Engineer: How does a binder grip a site made of loops and a stretch of helix, where acidic, basic and amide side chains mingle with a leucine and a tyrosine? The target is an OmpA family protein from Rhodobacterales, possibly just one domain of it.

Target sequence: MRNLLLSSALVAASALAANAQSATPYSADDVANFLVDSADLGLNRGICIGTAEECAPPKPKGMDMMINFELDSAELTEEAKASLAVVAQAFEDERLKKARFMIEGHTDARGTENYNGNLSEDRAASVKAYLIGLGVTEERLSAMGFGESTPRTEDPMDPENRRVELRIDLQ

Starting minibinder, 79 residues: MTEEEKKEEEKKKKIQRIGKLIMQLHLYQDEHPDPKDKELEKKYGFLDDDDEELEKLSDEEVDERIEDLEAALEEAKSQ

Structure prediction before any mutation:
Amino acid sequence: MRNLLLSSALVAASALAANAQSATPYSADDVANFLVDSADLGLNRGICIGTAEECAPPKPKGMDMMINFELDSAELTEEAKASLAVVAQAFEDERLKKARFMIEGHTDARGTENYNGNLSEDRAASVKAYLIGLGVTEERLSAMGFGESTPRTEDPMDPENRRVELRIDLQ
Amino acid sequence: MTEEEKKEEEKKKKIQRIGKLIMQLHLYQDEHPDPKDKELEKKYGFLDDDDEELEKLSDEEVDERIEDLEAALEEAKSQ
Repeated sequence: MRNLLLSSALVAASALAANAQSATPYSADDVANFLVDSADLGLNRGICIGTAEECAPPKPKGMDMMINFELDSAELTEEAKASLAVVAQAFEDERLKKARFMIEGHTDARGTENYNGNLSEDRAASVKAYLIGLGVTEERLSAMGFGESTPRTEDPMDPENRRVELRIDLQ
Repeated sequence: MTEEEKKEEEKKKKIQRIGKLIMQLHLYQDEHPDPKDKELEKKYGFLDDDDEELEKLSDEEVDERIEDLEAALEEAKSQ
């Protein structure tokens, strides 16, 4: 007579779920999915007869990085740094590993065009520099300021126009 | 760098400062509306310059515009 006694020591695995919720406005998957989806839309071409300029694909949609700056500053807040760490993680996605990205600075219409152009360029450069410091290859990133020239809303004075966008660069 | 090139670079920096002061004044007034804001604009003239108009100014006029905007900003904050 073989007696197999299975003594079930029920070790209650007390999984204390440590709910460390991110304070960032998006996850790395959110960023990666946006950029992949925008690249598919940007590459949708049929047969076109014309110059290279006339047949160029539309520019992919930019993602608002939802980063705030102090007034007249290009210095990153701690909240902005946390969001940029999520963005850097998204760039490791297998679908994006050969992609390049444009970091675009934008302002509202307060001030002059030249001031806003320079401020937005400095803000985009600060974001690029921080991502490089997180290990993103410099050749994957470009930074450009657009000042007030491309508002996202109907009111050029709208604070929502003060933003940094992330766009997949198809060149 | 020639003396003329140094003066032009300095003027460009001053025009940037004007743009910053205009932005600061507008943002302050939007955040702290005051019935005296119209009197402030009349006292210091029309302060909503664009870059094309600013580039036409003489060096002396650029310096005066900076002084006027600094004074307007300080007066707005003291209201």

Analyst: At the outset, the binder's first helix lies against target L71, D72, R110, G111, N114, Y115 and N118, while its third helix reaches E113 and N114. All structures and outcomes here are computed, not measured.

Engineer: The first step swaps Q to L at position 16, in the first helix. Does that undermine what the starting design does well?

Analyst: No, it is predicted to build on it. Q16 hydrogen-bonds to the target's N114 backbone and to N118, and packs against both residues. Leucine keeps only the packing on N114, so nonpolar contact may be worth more here than bonds that water could also supply. This variant becomes the parent, the best design so far, on which the next swap is made.

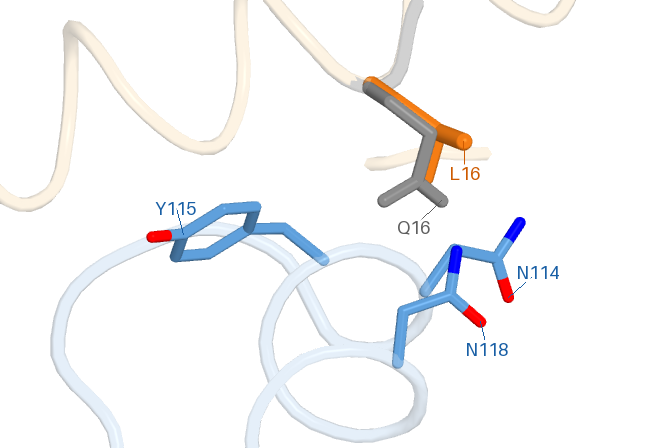
Q to L at position 16 beside target N114, Y115 and N118, with the old side chain gray, the new one orange and the target's residues blue. Here and below, any dashes link polar atoms that lie close in one sampled model; the text goes by what most predictions agree on, which may be fewer bonds.

Engineer: Does G to K at position 19, in the same helix, strengthen or weaken the complex?

Analyst: It weakens the modelled complex severely. G19 just grazes target G111, T112 and Y115, and with lysine no reliable binding arrangement emerges. Glycine probably lets the helix approach closely, leaving no room for a long side chain.

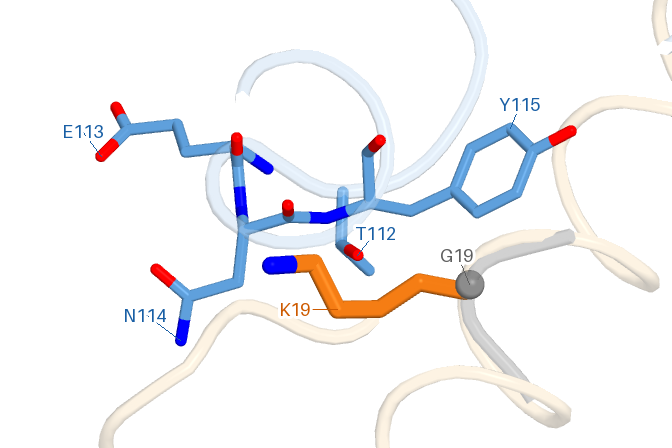
G to K at position 19, laid onto the parent's pose, with target T112, E113, N114 and Y115.

Engineer: Could L to A at position 54, in the third helix, boost affinity?

Analyst: No, predicted binding drops sharply. L54 only brushes target T112, yet the alanine variant cannot be placed with confidence. So light a contact hardly explains the loss; leucine may be supporting the binder's own fold.

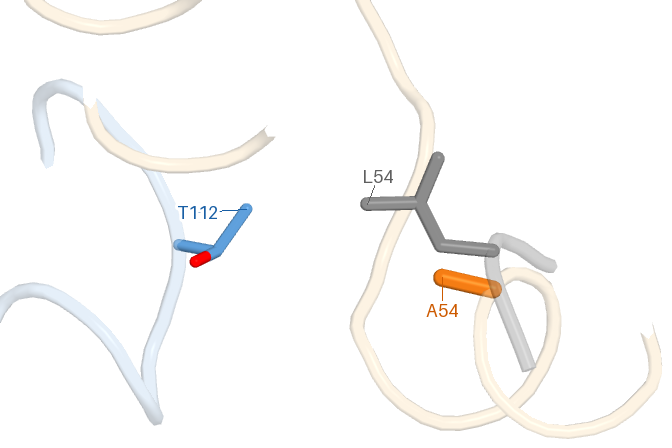
L to A at position 54, with target T112.

Engineer: Is binding impaired by D to S at position 30, in the first helix?

Analyst: No, it is expected to be preserved. A salt bridge to target R110 becomes a hydrogen bond, and binder M23 loses its packing on target D72. A neutral polar partner seems sufficient here. With no clear gain, the parent keeps D30.

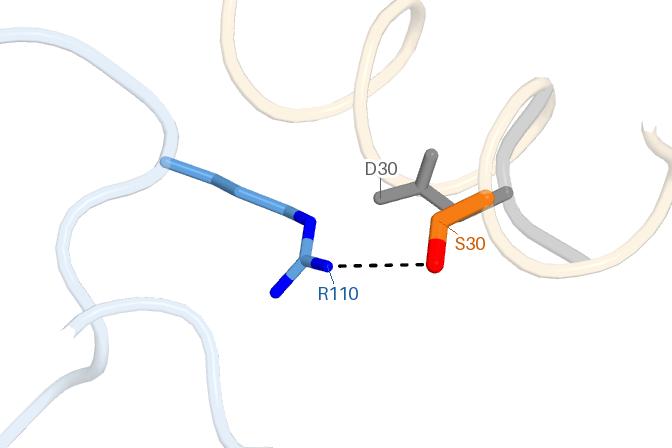
D to S at position 30, with target R110.

Engineer: Is the variant with L to D at position 16 the better binder?

Analyst: No, it is predicted to be worse. Leucine's packing on target N114 gives way to an uncertain pose. Aspartate is short and charged, and may be costly to strip of water here. L16 stays.

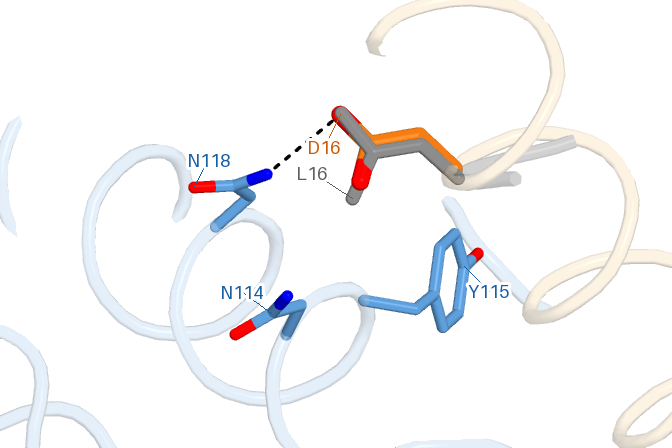
L to D at position 16, with target N114, Y115 and N118.

Engineer: How would you tag D to E at position 51, in the third helix: better, worse or tie?

Analyst: Much worse, by prediction. D51 hydrogen-bonds to the backbone of target E113 and N114, and also bonds to and packs on N114 itself, despite the like charge of E113 nearby. Glutamate yields no dependable pose. The charge is unchanged, so the extra carbon probably pushes the carboxylate out of register.

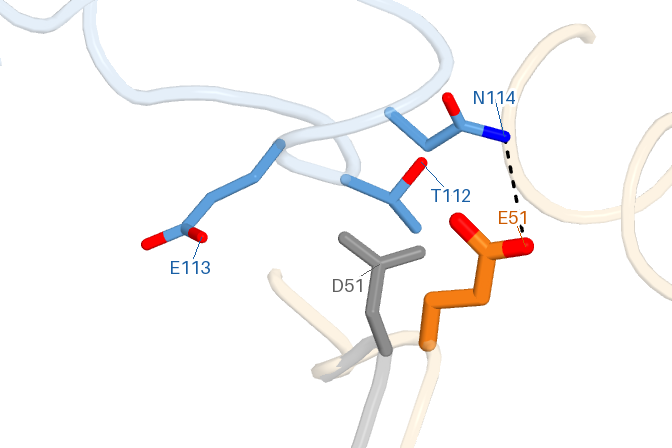
D to E at position 51, with target T112, E113 and N114.

Engineer: Does H to E at position 26, in the first helix, undermine the parent's hold?

Analyst: No, it improves greatly on it in the prediction. Histidine packs against target R110. Glutamate keeps that contact and adds a hydrogen bond to the G111 backbone, which plausibly anchors the loop. Its negative charge may also suit the arginine's surroundings, though no salt bridge appears. E26 joins the parent.

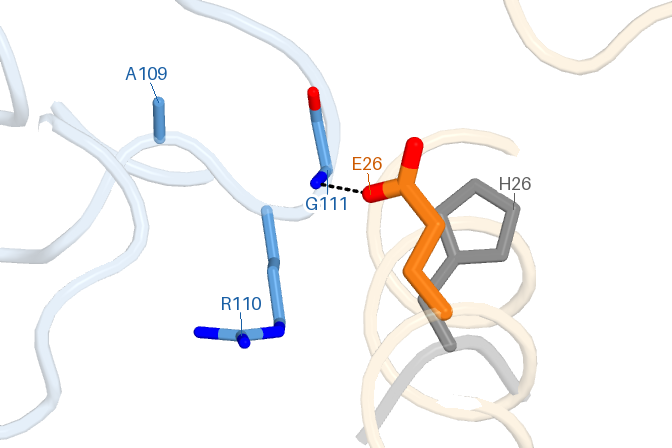
H to E at position 26, with target A109, R110 and G111.

Engineer: Next door, does L to D at position 27 strengthen or weaken the complex?

Analyst: It is computed to weaken it. Leucine packs on target L71 and R110. Aspartate retains both contacts and adds salt bridges to R110 and R162, while binder Q24 picks up a hydrogen bond to target D72. The new pairings may not repay the cost of partly burying a charge. The parent keeps L27.

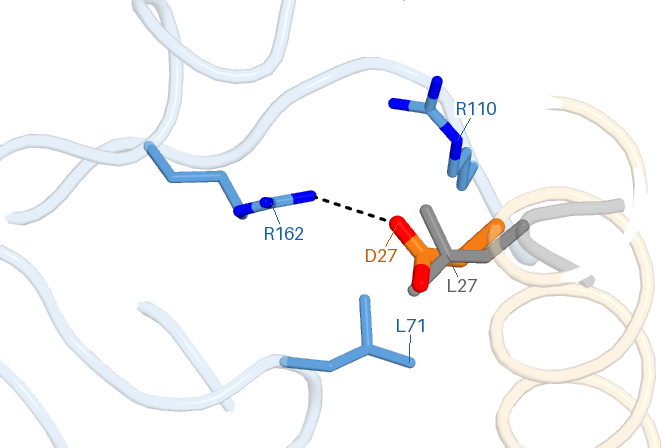
L to D at position 27, with target L71, R110 and R162.

Engineer: Could M to T at position 23, also in the first helix, raise affinity?

Analyst: No, it likely reduces binding a great deal, according to the model. Methionine spans target L71, R110 and Y115, whereas threonine reaches only Y115. Binder K20 also loses its salt bridge to target D72. New hydrogen bonds, from binder Q24 to D72 and binder D51 to T112, do not compensate. This pocket appears to need a long, flexible, nonpolar side chain.

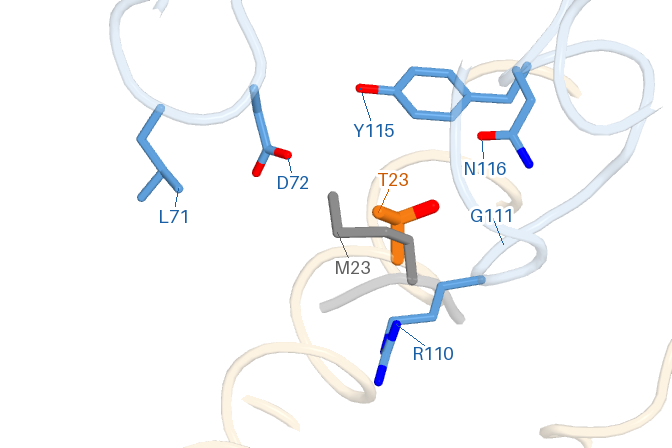
M to T at position 23, with target L71, D72, R110, G111, Y115 and N116.

Engineer: Is binding impaired by the neighboring swap, Q to V at position 24?

Analyst: Not at all; predicted binding is enhanced. In this parent, glutamine only skims target L71, and valine does the same, so the contacts leave the gain unexplained. V24 is carried forward.

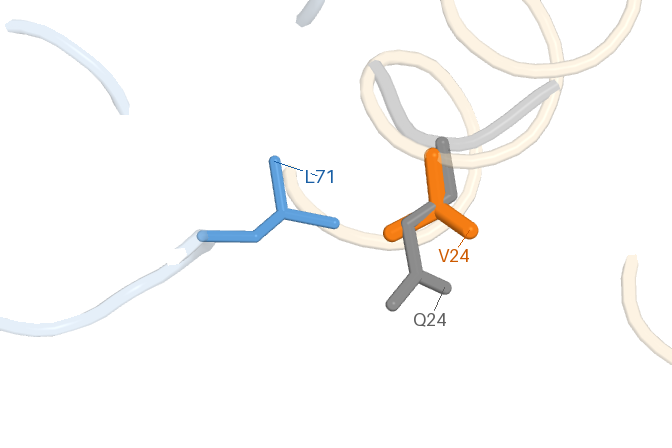
Q to V at position 24, with target L71.

Engineer: Does L to G at position 54 give the better binder?

Analyst: No, a far worse one is predicted. The light touch on target T112 disappears, the binder shifts, and its L16 loses the packing it has on target Y115 in the current parent. Alanine and glycine both remove bulk, which suggests that leucine holds the binding helices in position.

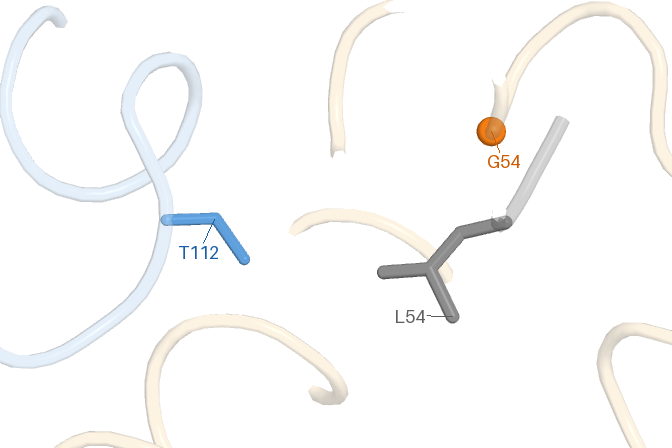
L to G at position 54, with target T112.

Engineer: On the parent that now carries V24, is L to D at position 27 better, worse or a tie?

Analyst: A predicted tie. Leucine here packs only on target R110. Aspartate instead packs on L71 and forms a salt bridge with R162, while binder M23 gains packing on target D72 and V24 on L71. Those extra contacts may offset the cost seen earlier, so the swap's effect seems to depend on its neighbors. L27 remains.

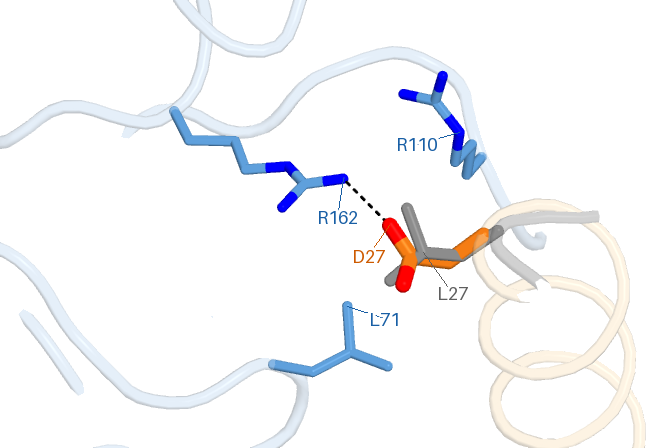
L to D at position 27 in the V24 background, with target L71, R110 and R162.

Engineer: Does I to K at position 22, in the first helix, undercut the parent?

Analyst: No, it is expected to keep pace. Isoleucine packs on target G111, while lysine makes only glancing contact with G111 and T112. That packing seems dispensable, but the parent retains I22.

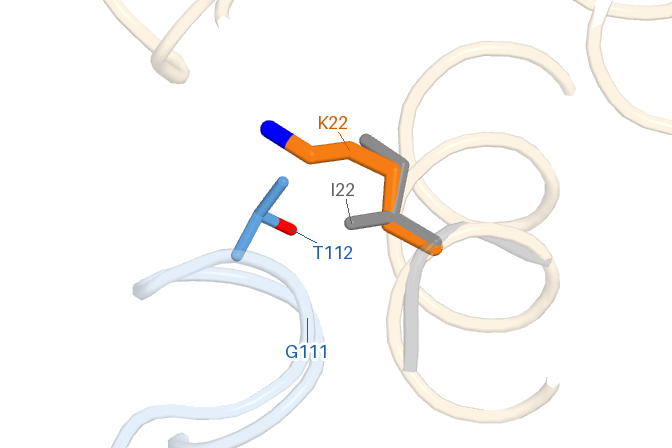
I to K at position 22, with target G111 and T112.

Engineer: Does D to N at position 34, in a binder loop, strengthen or weaken the complex?

Analyst: Neither, in the model. Neither residue keeps a steady contact with the target, so removing the charge probably matters little. D34 stays.

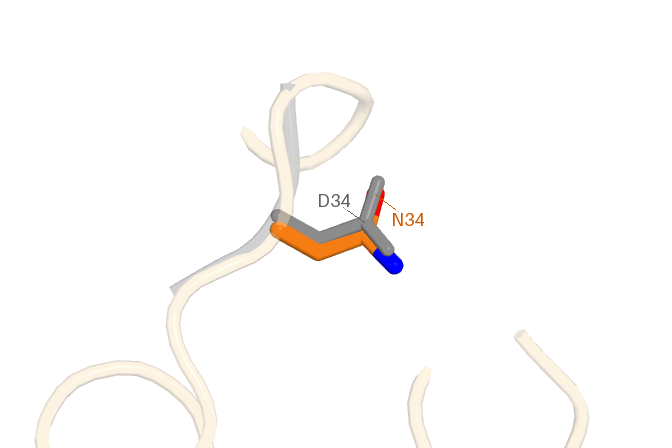
D to N at position 34, with no target residue close enough to draw.

Engineer: Could L to V at position 16 boost binding?

Analyst: No, predicted binding falls. Leucine now packs on both target N114 and Y115, and the shorter valine reaches only Y115. Given the glutamine and aspartate results, the position seems to need both nonpolar character and reach.

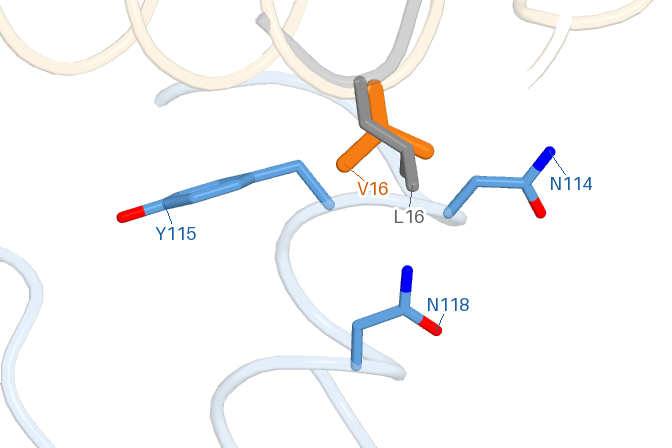
L to V at position 16, with target N114, Y115 and N118.

Engineer: Which design comes out best overall?

Analyst: The one carrying Q to L at position 16, H to E at position 26 and Q to V at position 24. It is predicted to bind far better than the start, with a confidently modelled interface.

Final sequence: MTEEEKKEEEKKKKILRIGKLIMVLELYQDEHPDPKDKELEKKYGFLDDDDEELEKLSDEEVDERIEDLEAALEEAKSQ

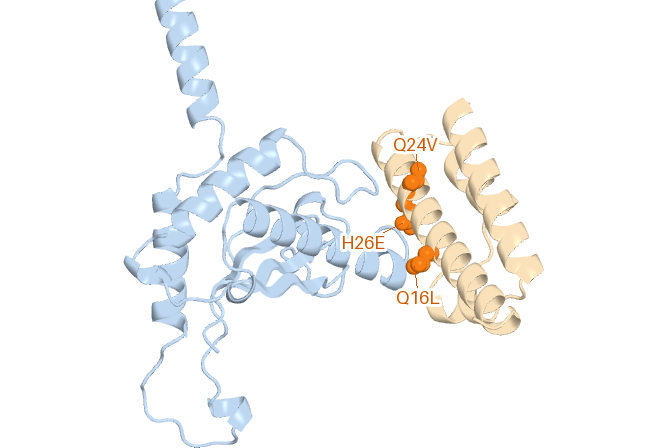
The whole final complex, with the target pale blue, the binder pale orange and the side chains that differ from the start as orange spheres.

Engineer: What does this target want from a binder?

Analyst: The predictions favor long nonpolar side chains on the first helix: binder L16 against target N114 and Y115, and M23 across L71, R110 and Y115. They favor precisely placed acids facing the target's backbone, with E26 at G111 and D51 at E113 and N114. Binder K20 pairs with target D72, though it is never varied. Valine is preferred to glutamine at position 24, while positions 22, 30 and 34 tolerate the swaps tried.

They argue against a long side chain in place of G19, a shorter one at 16 or 23, a longer acid at 51, and trimming L54, however little it touches the target. Aspartate at 27 at best matches leucine, so extra salt bridges alone are no reason to expect tighter binding.